Reshaping a nanobody against a Flavobacteriaceae DNA repair protein

The starting design is a nanobody with no reliably predicted way of sitting on its target, a DNA repair protein from Flavobacteriaceae.

Starting nanobody: EVQLVESGGGLVQPGGSLTLSCAASGFTDSSRMMAWYRQAPGKKRELVAYILRGGPADYMDSVKGRFTISRDNAKNSVYLQMNSLRAEDTAVYYCAKAEKYFISSYGLSNIYWGQGTLVTVSS

Target: MKNLLKYKEYLGTVSFSDEDQCLYGKLIGIDDLVSYESDSVSGLKKAFEDAVEDYLETCKSLNKNPLKSYRGVFNIRTTPEKHETLAIMAQKNGLKLNQLVNKAFEEFIQKAAVTEGFLD

Co-folded model of the target and the binder:
């Protein structure tokens, strides 16, 4: 995954502040806000890993689940033409739109894993 | 040596506004992340908003659109503009500075805390 740090099943963003000449980021996929920053790439990686370790220890001490539950619900904005086409395709195949779209997601994920490595 | 001094708390009616200020001193490195936390009676301290030195900021969901965090790096100060205040916003508000990271629900090592300023929202 480009532009993401990964450590112990956590992903973190990487951004640059030109004004402050520093790197910064935050964990994604969790309910809590966990941020880190550093003046260097190696320092940012260290700060990210330290933040993950602290988060895990804190969650353990409080009997809290440390991972954000992806609930499988999100919003997509698309063109009216694609919306109509997909809805008609779903109806013709005896599927709800949601089911058809999920089949497309499964195909894309499988293709990305084989062809492009999007899931690394 | 390191100090964070909050000001601006007080009593305000629902729907009102307050601006909190926090002045930081004693730091040899420029402030990296600064934040506002709050603690209501009987509840755990929670992160309200944070701001990076360069200005990117984020907020807890319940205050988005009502609160604005900002900073003045020349004065080593961070501000919290609180608008459309509600009774549930009543809490002691703490200024915080971290060297490496914040963890939103809990205070951890590497966080410097101010003394707190009380905000009371009531009729």
């Amino acid at each position: 995954m480009k532009n993401l740090l990964k450590y112990k099943e956590y992903l973190g963003t990487v951004s640059f502040s030109d004004e402050d000449q520093c790197l910064y980021g935050k964990l994604i996929g969790i309910d809590d806000l966990v941020s880190y920053e550093s003046d260097s790439v190696s320092g940012l990686k260290k700060a990210f890993e330290d933040a993950v370790e602290d988060y895990l220890e804190t969650c353990k001490s409080l009997n809290k689940n440390p991972l954000k539950s992806y609930r499988g619900v999100f919003n997509i904005r698309t063109t009216p033409e694609k919306h109509e086409t997909l809805a008609i395709m779903a109806q013709k195949n005896g599927l709800k739109l949601n089911q058809l779209v999920n089949k497309a997601f499964e195909e894309f994920i499988q293709k990305a894993a084989v062809t492009e490595g999007f899931l690394d | 040596e390191v100090q964070l001094v909050e000001s601006g708390g007080g009593l305000v009616q629902p729907g009102g506004s307050l601006t909190l200020s926090c002045a930081a001193s004693g730091f040899t490195d420029s402030s990296r992340m600064m934040a506002w936390y709050r603690q209501a009676p009987g509840k755990k301290r929670e992160l309200v908003a944070y701001i990076l030195r360069g200005g990117p900021a984020d907020y807890m969901d319940s205050v988005k659109g009502r609160f604005t965090i900002s900073r003045d790096n020349a004065k080593n100060s961070v501000y919290l503009q609180m608008n459309s205040l509600r009774a549930e916003d009543t809490a002691v508000y703490y200024c915080a500075k971290a060297e490496k990271y914040f963890i939103s629900s809990y205070g951890l090592s590497n966080i410097y805390w101010g003394q707190g300023t009380l905000v009371t929202v009531s009729s």

All structures and binding effects here are computed, not measured. Each mutant is made from and compared with the parent, the best design so far. Residues are numbered sequentially along each chain and belong to the nanobody unless marked as the target's.

Q: What does M33K/D58W/F102S do, with a mutation in each binding loop (CDR)?

A: It is disfavored by the calculation. With neither design placed reliably, contacts cannot explain why.

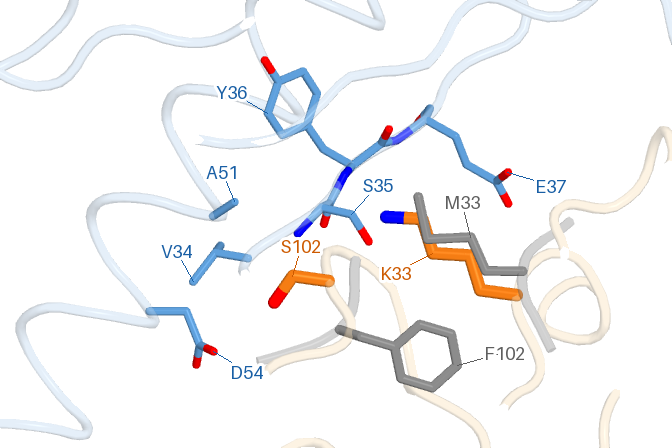
M33K/F102S near target Y36, E37 and D54, with old side chains gray, new ones orange and target residues blue. Here and below, any dashes link polar atoms that lie close in one sampled model; a bond that most other predictions lack is treated as absent in the text.

Q: What about R32Y/M33A/Y106L, which removes a charge from CDR1 and trims side chains in CDR1 and CDR3?

A: Predicted binding is about the same, and the placement remains uncertain.

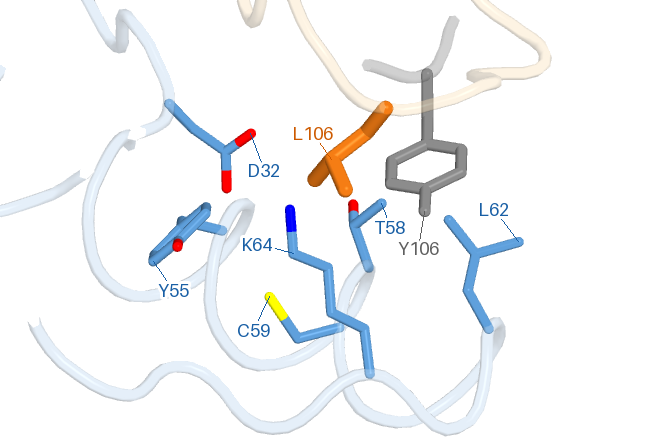
Y106L near target Y55, T58 and L62.

Q: How does M33R/Y101F/S105W fare, making CDR1 more positive and CDR3 more hydrophobic?

A: The calculation has no real preference, and no dependable interface emerges.

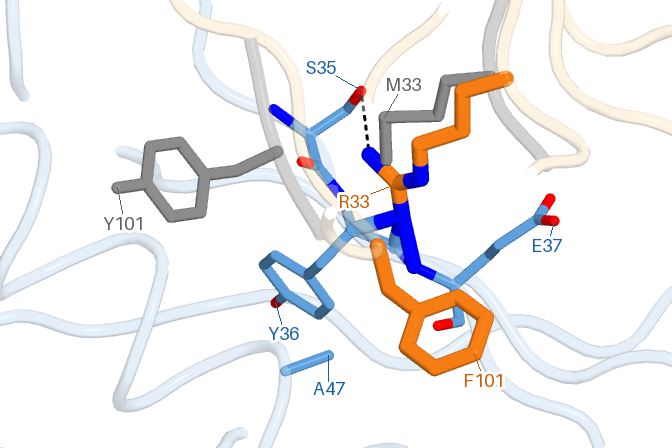
M33R/Y101F near target E37 and A47, with the parent overlaid on the mutant's pose.

Q: What follows from K100N/I103W, which costs CDR3 a charge and adds a large ring?

A: The pair is predicted to be harmless, but leaves the nanobody without a clear site.

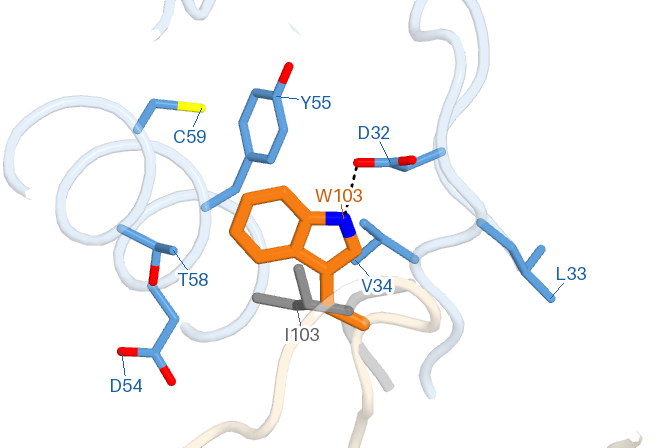
I103W near target V34, D54 and Y55.

Q: And S104Y/Y106Q, which effectively moves a tyrosine along CDR3?

A: Little changes in the calculation, and the pose stays unresolved.

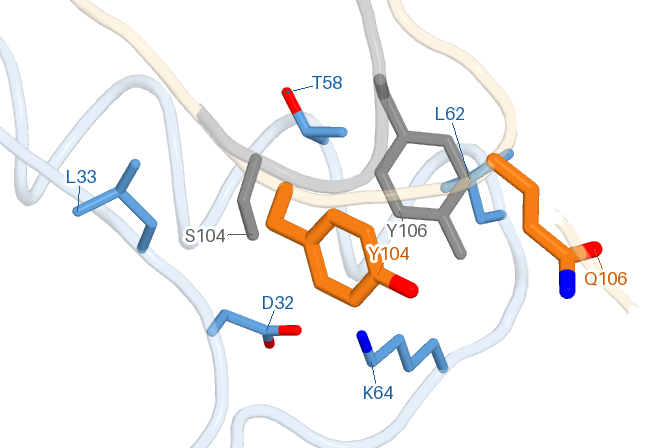
S104Y/Y106Q near target D32, L33 and T58.

Q: What does R53K/S104N do, keeping a positive charge in CDR2 and a polar group in CDR3?

A: It is predicted to be neutral, again without a trustworthy placement.

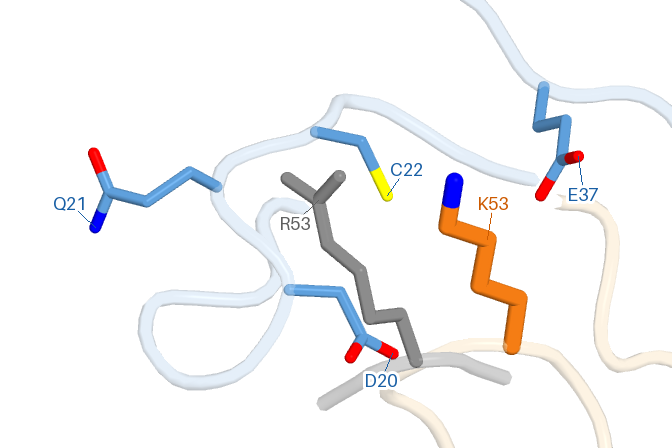
R53K near target D20, C22 and E37.

Q: What if arginines in CDR1 and CDR2 become lysines, as in R32K/R53K?

A: Computed binding holds about level, and the site is still unclear.

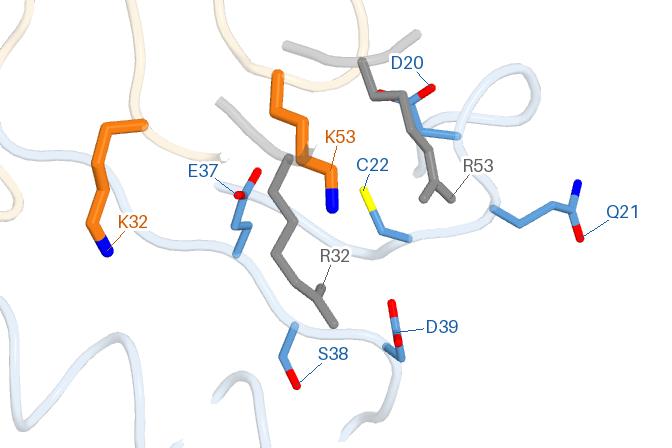
R32K/R53K near target D20, E37 and D39.

Q: How does G54V/Y106I fare, putting branched hydrophobic side chains in CDR2 and CDR3?

A: It is neither favored nor disfavored, and its pose is doubtful too.

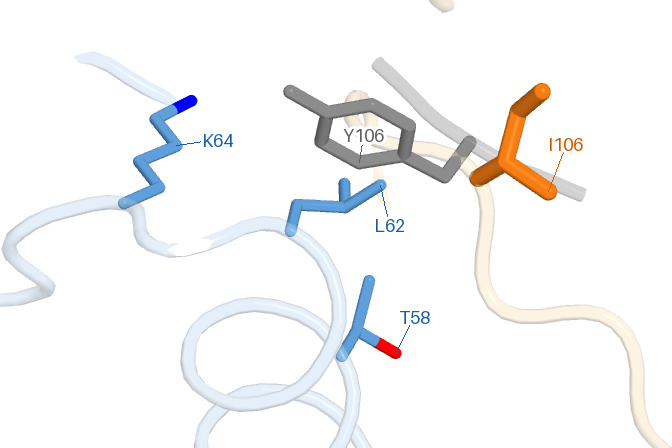
Y106I near target T58, L62 and K64.

Q: What about adding aromatic rings to CDR3 with K100Y/I103Y?

A: This mutant is predicted to bind more weakly, for reasons its uncertain pose cannot reveal. The starting design remains the parent.

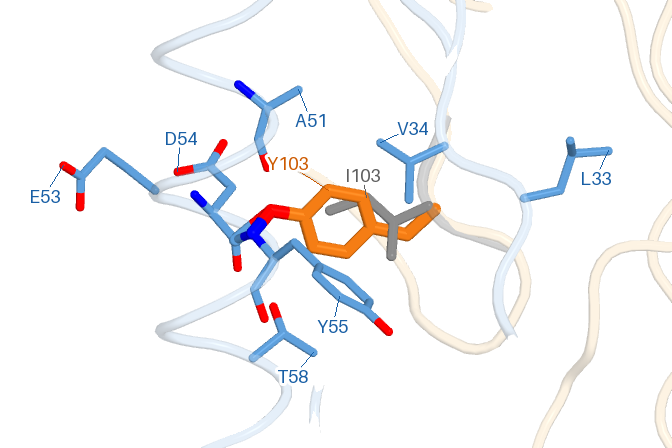
I103Y near target V34, D54 and Y55.

Q: What does G54A/F102Y/G107S do, replacing glycines in CDR2 and CDR3 and adding a hydroxyl to a CDR3 ring?

A: It is strongly favored by the calculation and becomes the parent, now with a well-defined pose. Y102 lies against target Y36, D50, A51 and D54, and both Y102 and S107 hydrogen-bond to target D54, on a helix. The nanobody's A54 touches target E19 and makes a backbone hydrogen bond to target D20.

The added hydroxyls suit an aspartate partner, and losing glycines may steady the loops, but no single mutation can be credited.

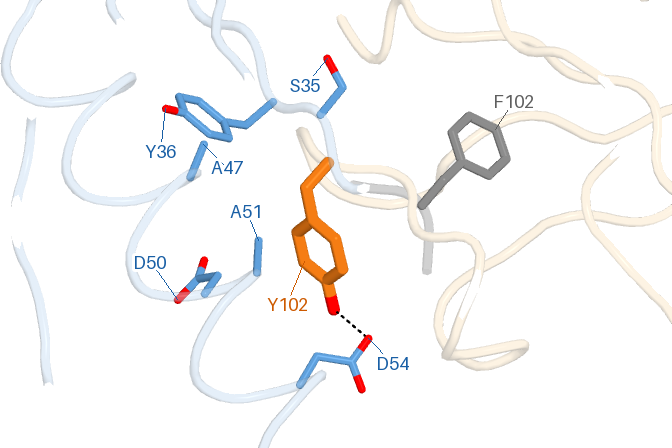
F102Y near target Y36, D50 and D54, with the earlier nanobody overlaid on the mutant's pose.

Q: In CDR3, Y101 rests on target E37 and bonds with it backbone to backbone, while S109 only grazes target D54. What does Y101P/S109K do?

A: It is predicted to bind more tightly, and both mutations are carried forward. P101 keeps the contacts with target E37 and also reaches target A47. K109 forms salt bridges with target D54 and E57. Lysine plausibly complements this acidic helix face, while proline may stiffen the loop.

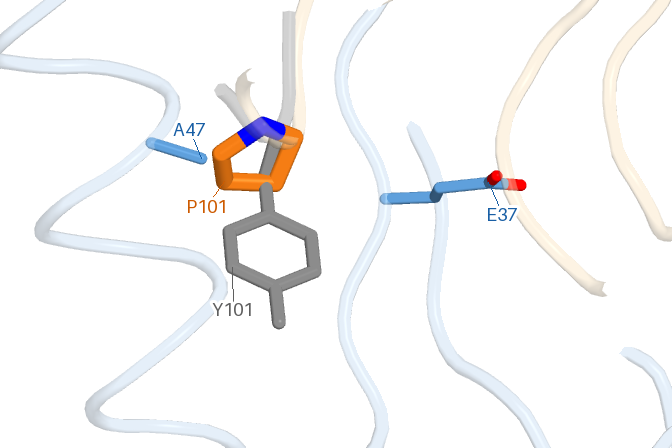
Y101P beside target E37 and A47.

Q: P101 touches target E37 and A47, while S105 hydrogen-bonds to target D32 and the backbone of target L33. How does P101L/S105F fare?

A: The calculation disfavors it. Both backbone-to-backbone bonds survive, but L101 misses target A47 and F105 lacks serine's other hydrogen bonds. Y106 gains a backbone bond to target D32 but leaves target Y55, and L47 leaves target L33. Larger hydrophobic side chains may fit poorly along this target strand.

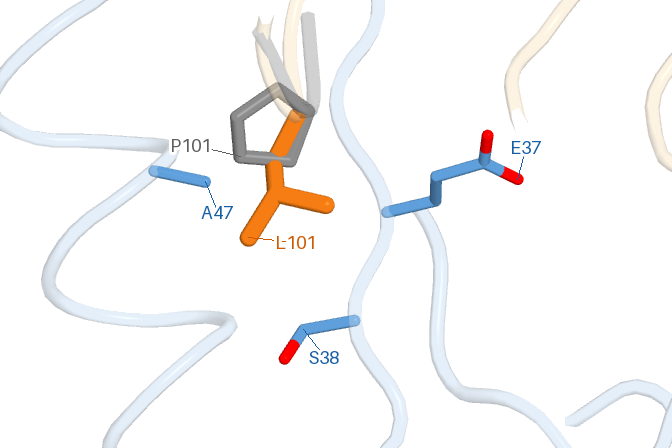
P101L beside target E37 and A47.

Q: R53 in CDR2 touches target C22 and forms a salt bridge with target D39, and S105 bonds to target D32 and L33. What comes of R53Y/S105H?

A: It is predicted to be harmful. Y53 makes only a backbone hydrogen bond to target D20. H105 touches target D32 and stays paired with target L33, without serine's extra bonds. Y106 slips off target D32 and Y55. New contacts elsewhere, including a hydrogen bond from S104 to target D54, apparently cannot offset these losses.

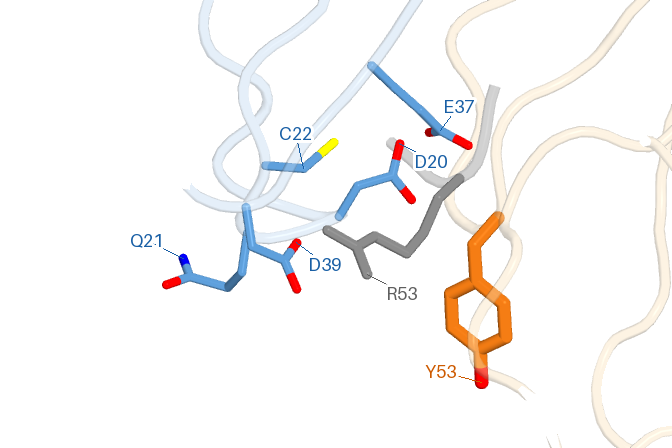
R53Y beside target D20, C22 and D39.

Q: In this parent, R32 just brushes target E37, A54 scarcely meets target D20, and I103 pairs its backbone with target S35. What does R32I/A54Y/I103M do?

A: Predicted binding is much weaker. I32 contacts target C22 and E37, Y54 contacts target E19 and D20, and M103 keeps the backbone pairing. However, R53 loses target C22 and its salt bridge to target D39, and L52 loses target E37. The new side chains may displace more useful CDR2 contacts.

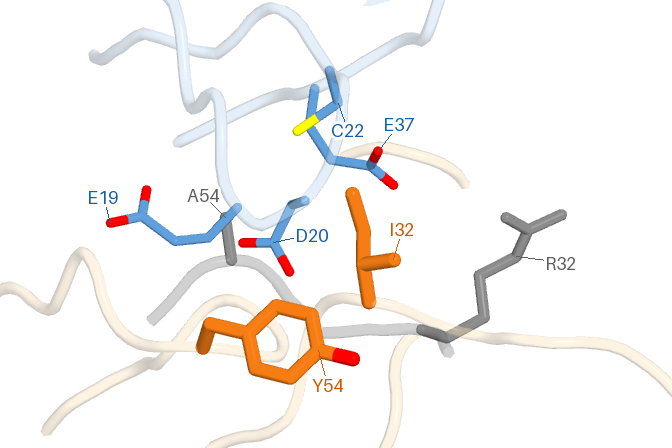
R32I/A54Y near target E19, D20, C22 and E37, with the parent overlaid on the mutant's pose.

Q: P101 and I103 pair their backbones with target E37 and S35 along a strand. What happens with P101V/I103N?

A: The mutant is strongly disfavored and can no longer be placed reliably. Removing proline's constraint and making position 103 polar may upset the loop's shape, though there are no dependable contacts to confirm this.

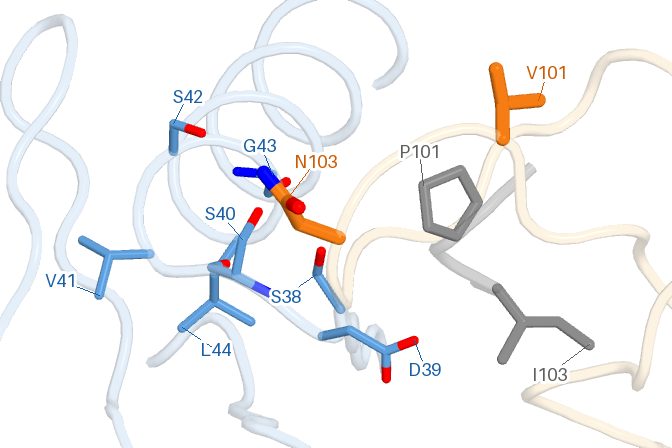
P101V/I103N overlaid on the parent's pose, with target S38 through L44.

Q: M33 in CDR1 lies across target S35, Y36 and E37, with a backbone bond to the last, and P101 touches target E37 and A47. What about M33D/P101N?

A: It is predicted to bind far more weakly. D33 puts a negative charge beside target E37, and N101 retains only the backbone bond. Y50 also loses its hydrogen bond to target S35, and L52 its contact with target E37. Charge repulsion and lost packing probably both contribute.

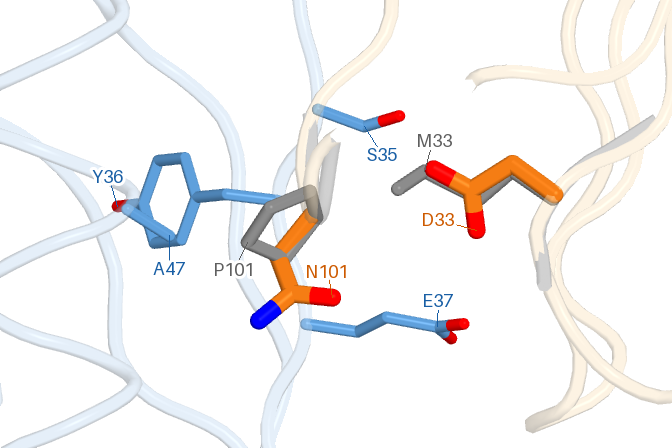
M33D/P101N beside target S35, E37 and A47.

Q: With M33 on target S35 through E37, and S105 bonded to target D32 and L33, how does M33D/S105T fare?

A: The calculation strongly disfavors it, so the parent stands. D33 again sits near target E37, while T105 holds target L33 but loses the bond to target D32. Repulsion is the likely common cause in both aspartate mutants, although M33D is not tested alone.

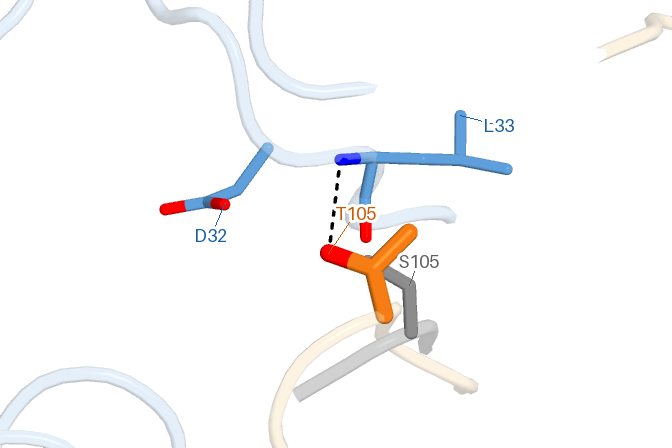
S105T beside target D32 and L33.

Q: M33 covers target S35 through E37, and Y106 leans on target D32, Y55 and T58. What does M33A/Y106L do?

A: It is predicted to be helpful and becomes the parent. A33 keeps just the backbone bond to target E37, suggesting that methionine's packing is dispensable. L106 retains tyrosine's partners and adds target L62 and K64, perhaps fitting the helix's nonpolar end more snugly. D58 replaces L47 against target L33.

Together with R32Y, these mutations are neutral in the starting design, so their value may depend on an established pose.

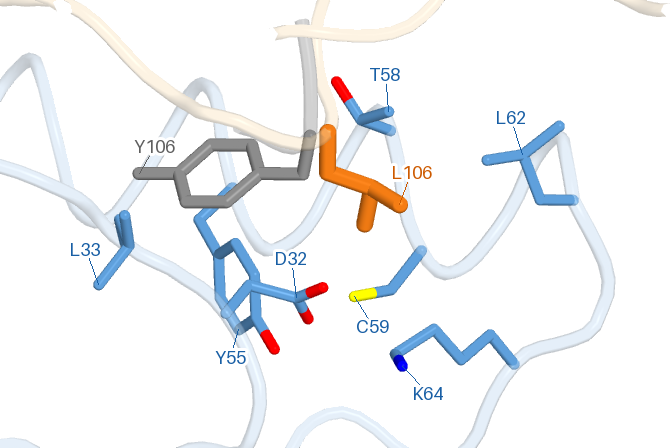
Y106L beside target Y55, T58, L62 and K64.

The best design overall carries M33A/G54A/Y101P/F102Y/Y106L/G107S/S109K. It has a confidently modelled interface and is predicted to bind far more tightly than the start.

Final nanobody: EVQLVESGGGLVQPGGSLTLSCAASGFTDSSRAMAWYRQAPGKKRELVAYILRAGPADYMDSVKGRFTISRDNAKNSVYLQMNSLRAEDTAVYYCAKAEKPYISSLSLKNIYWGQGTLVTVSS

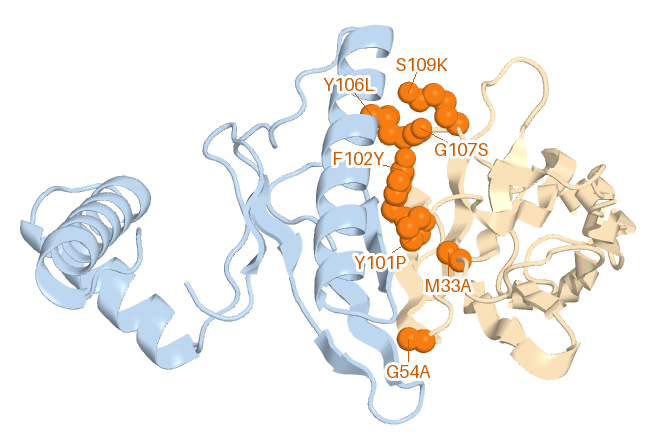
The final complex, with the target pale blue, the nanobody pale orange and mutated side chains as orange spheres.

The predictions favor a CDR3 whose backbone at 101, 103 and 105 pairs with target E37, S35 and L33, using proline, isoleucine and serine respectively. Against the target helix, they favor tyrosine at 102 for packing, a hydroxyl at 107 for target D54, lysine at 109 for target D54 and E57, and leucine at 106 for target Y55, T58 and L62.

In CDR2, the favored design keeps R53 paired with target D39, D58 with target K26, and Y50 bonded to target S35, while L52, a small A54 and P56 cover target Y24. Position 33 can be small and neutral.

Because the mutations come in groups, preferences at single positions are inferences. The calculations argue against an acid at 33 beside target E37, bulk at 54 or 105, losing the R53 salt bridge, and replacing proline at 101.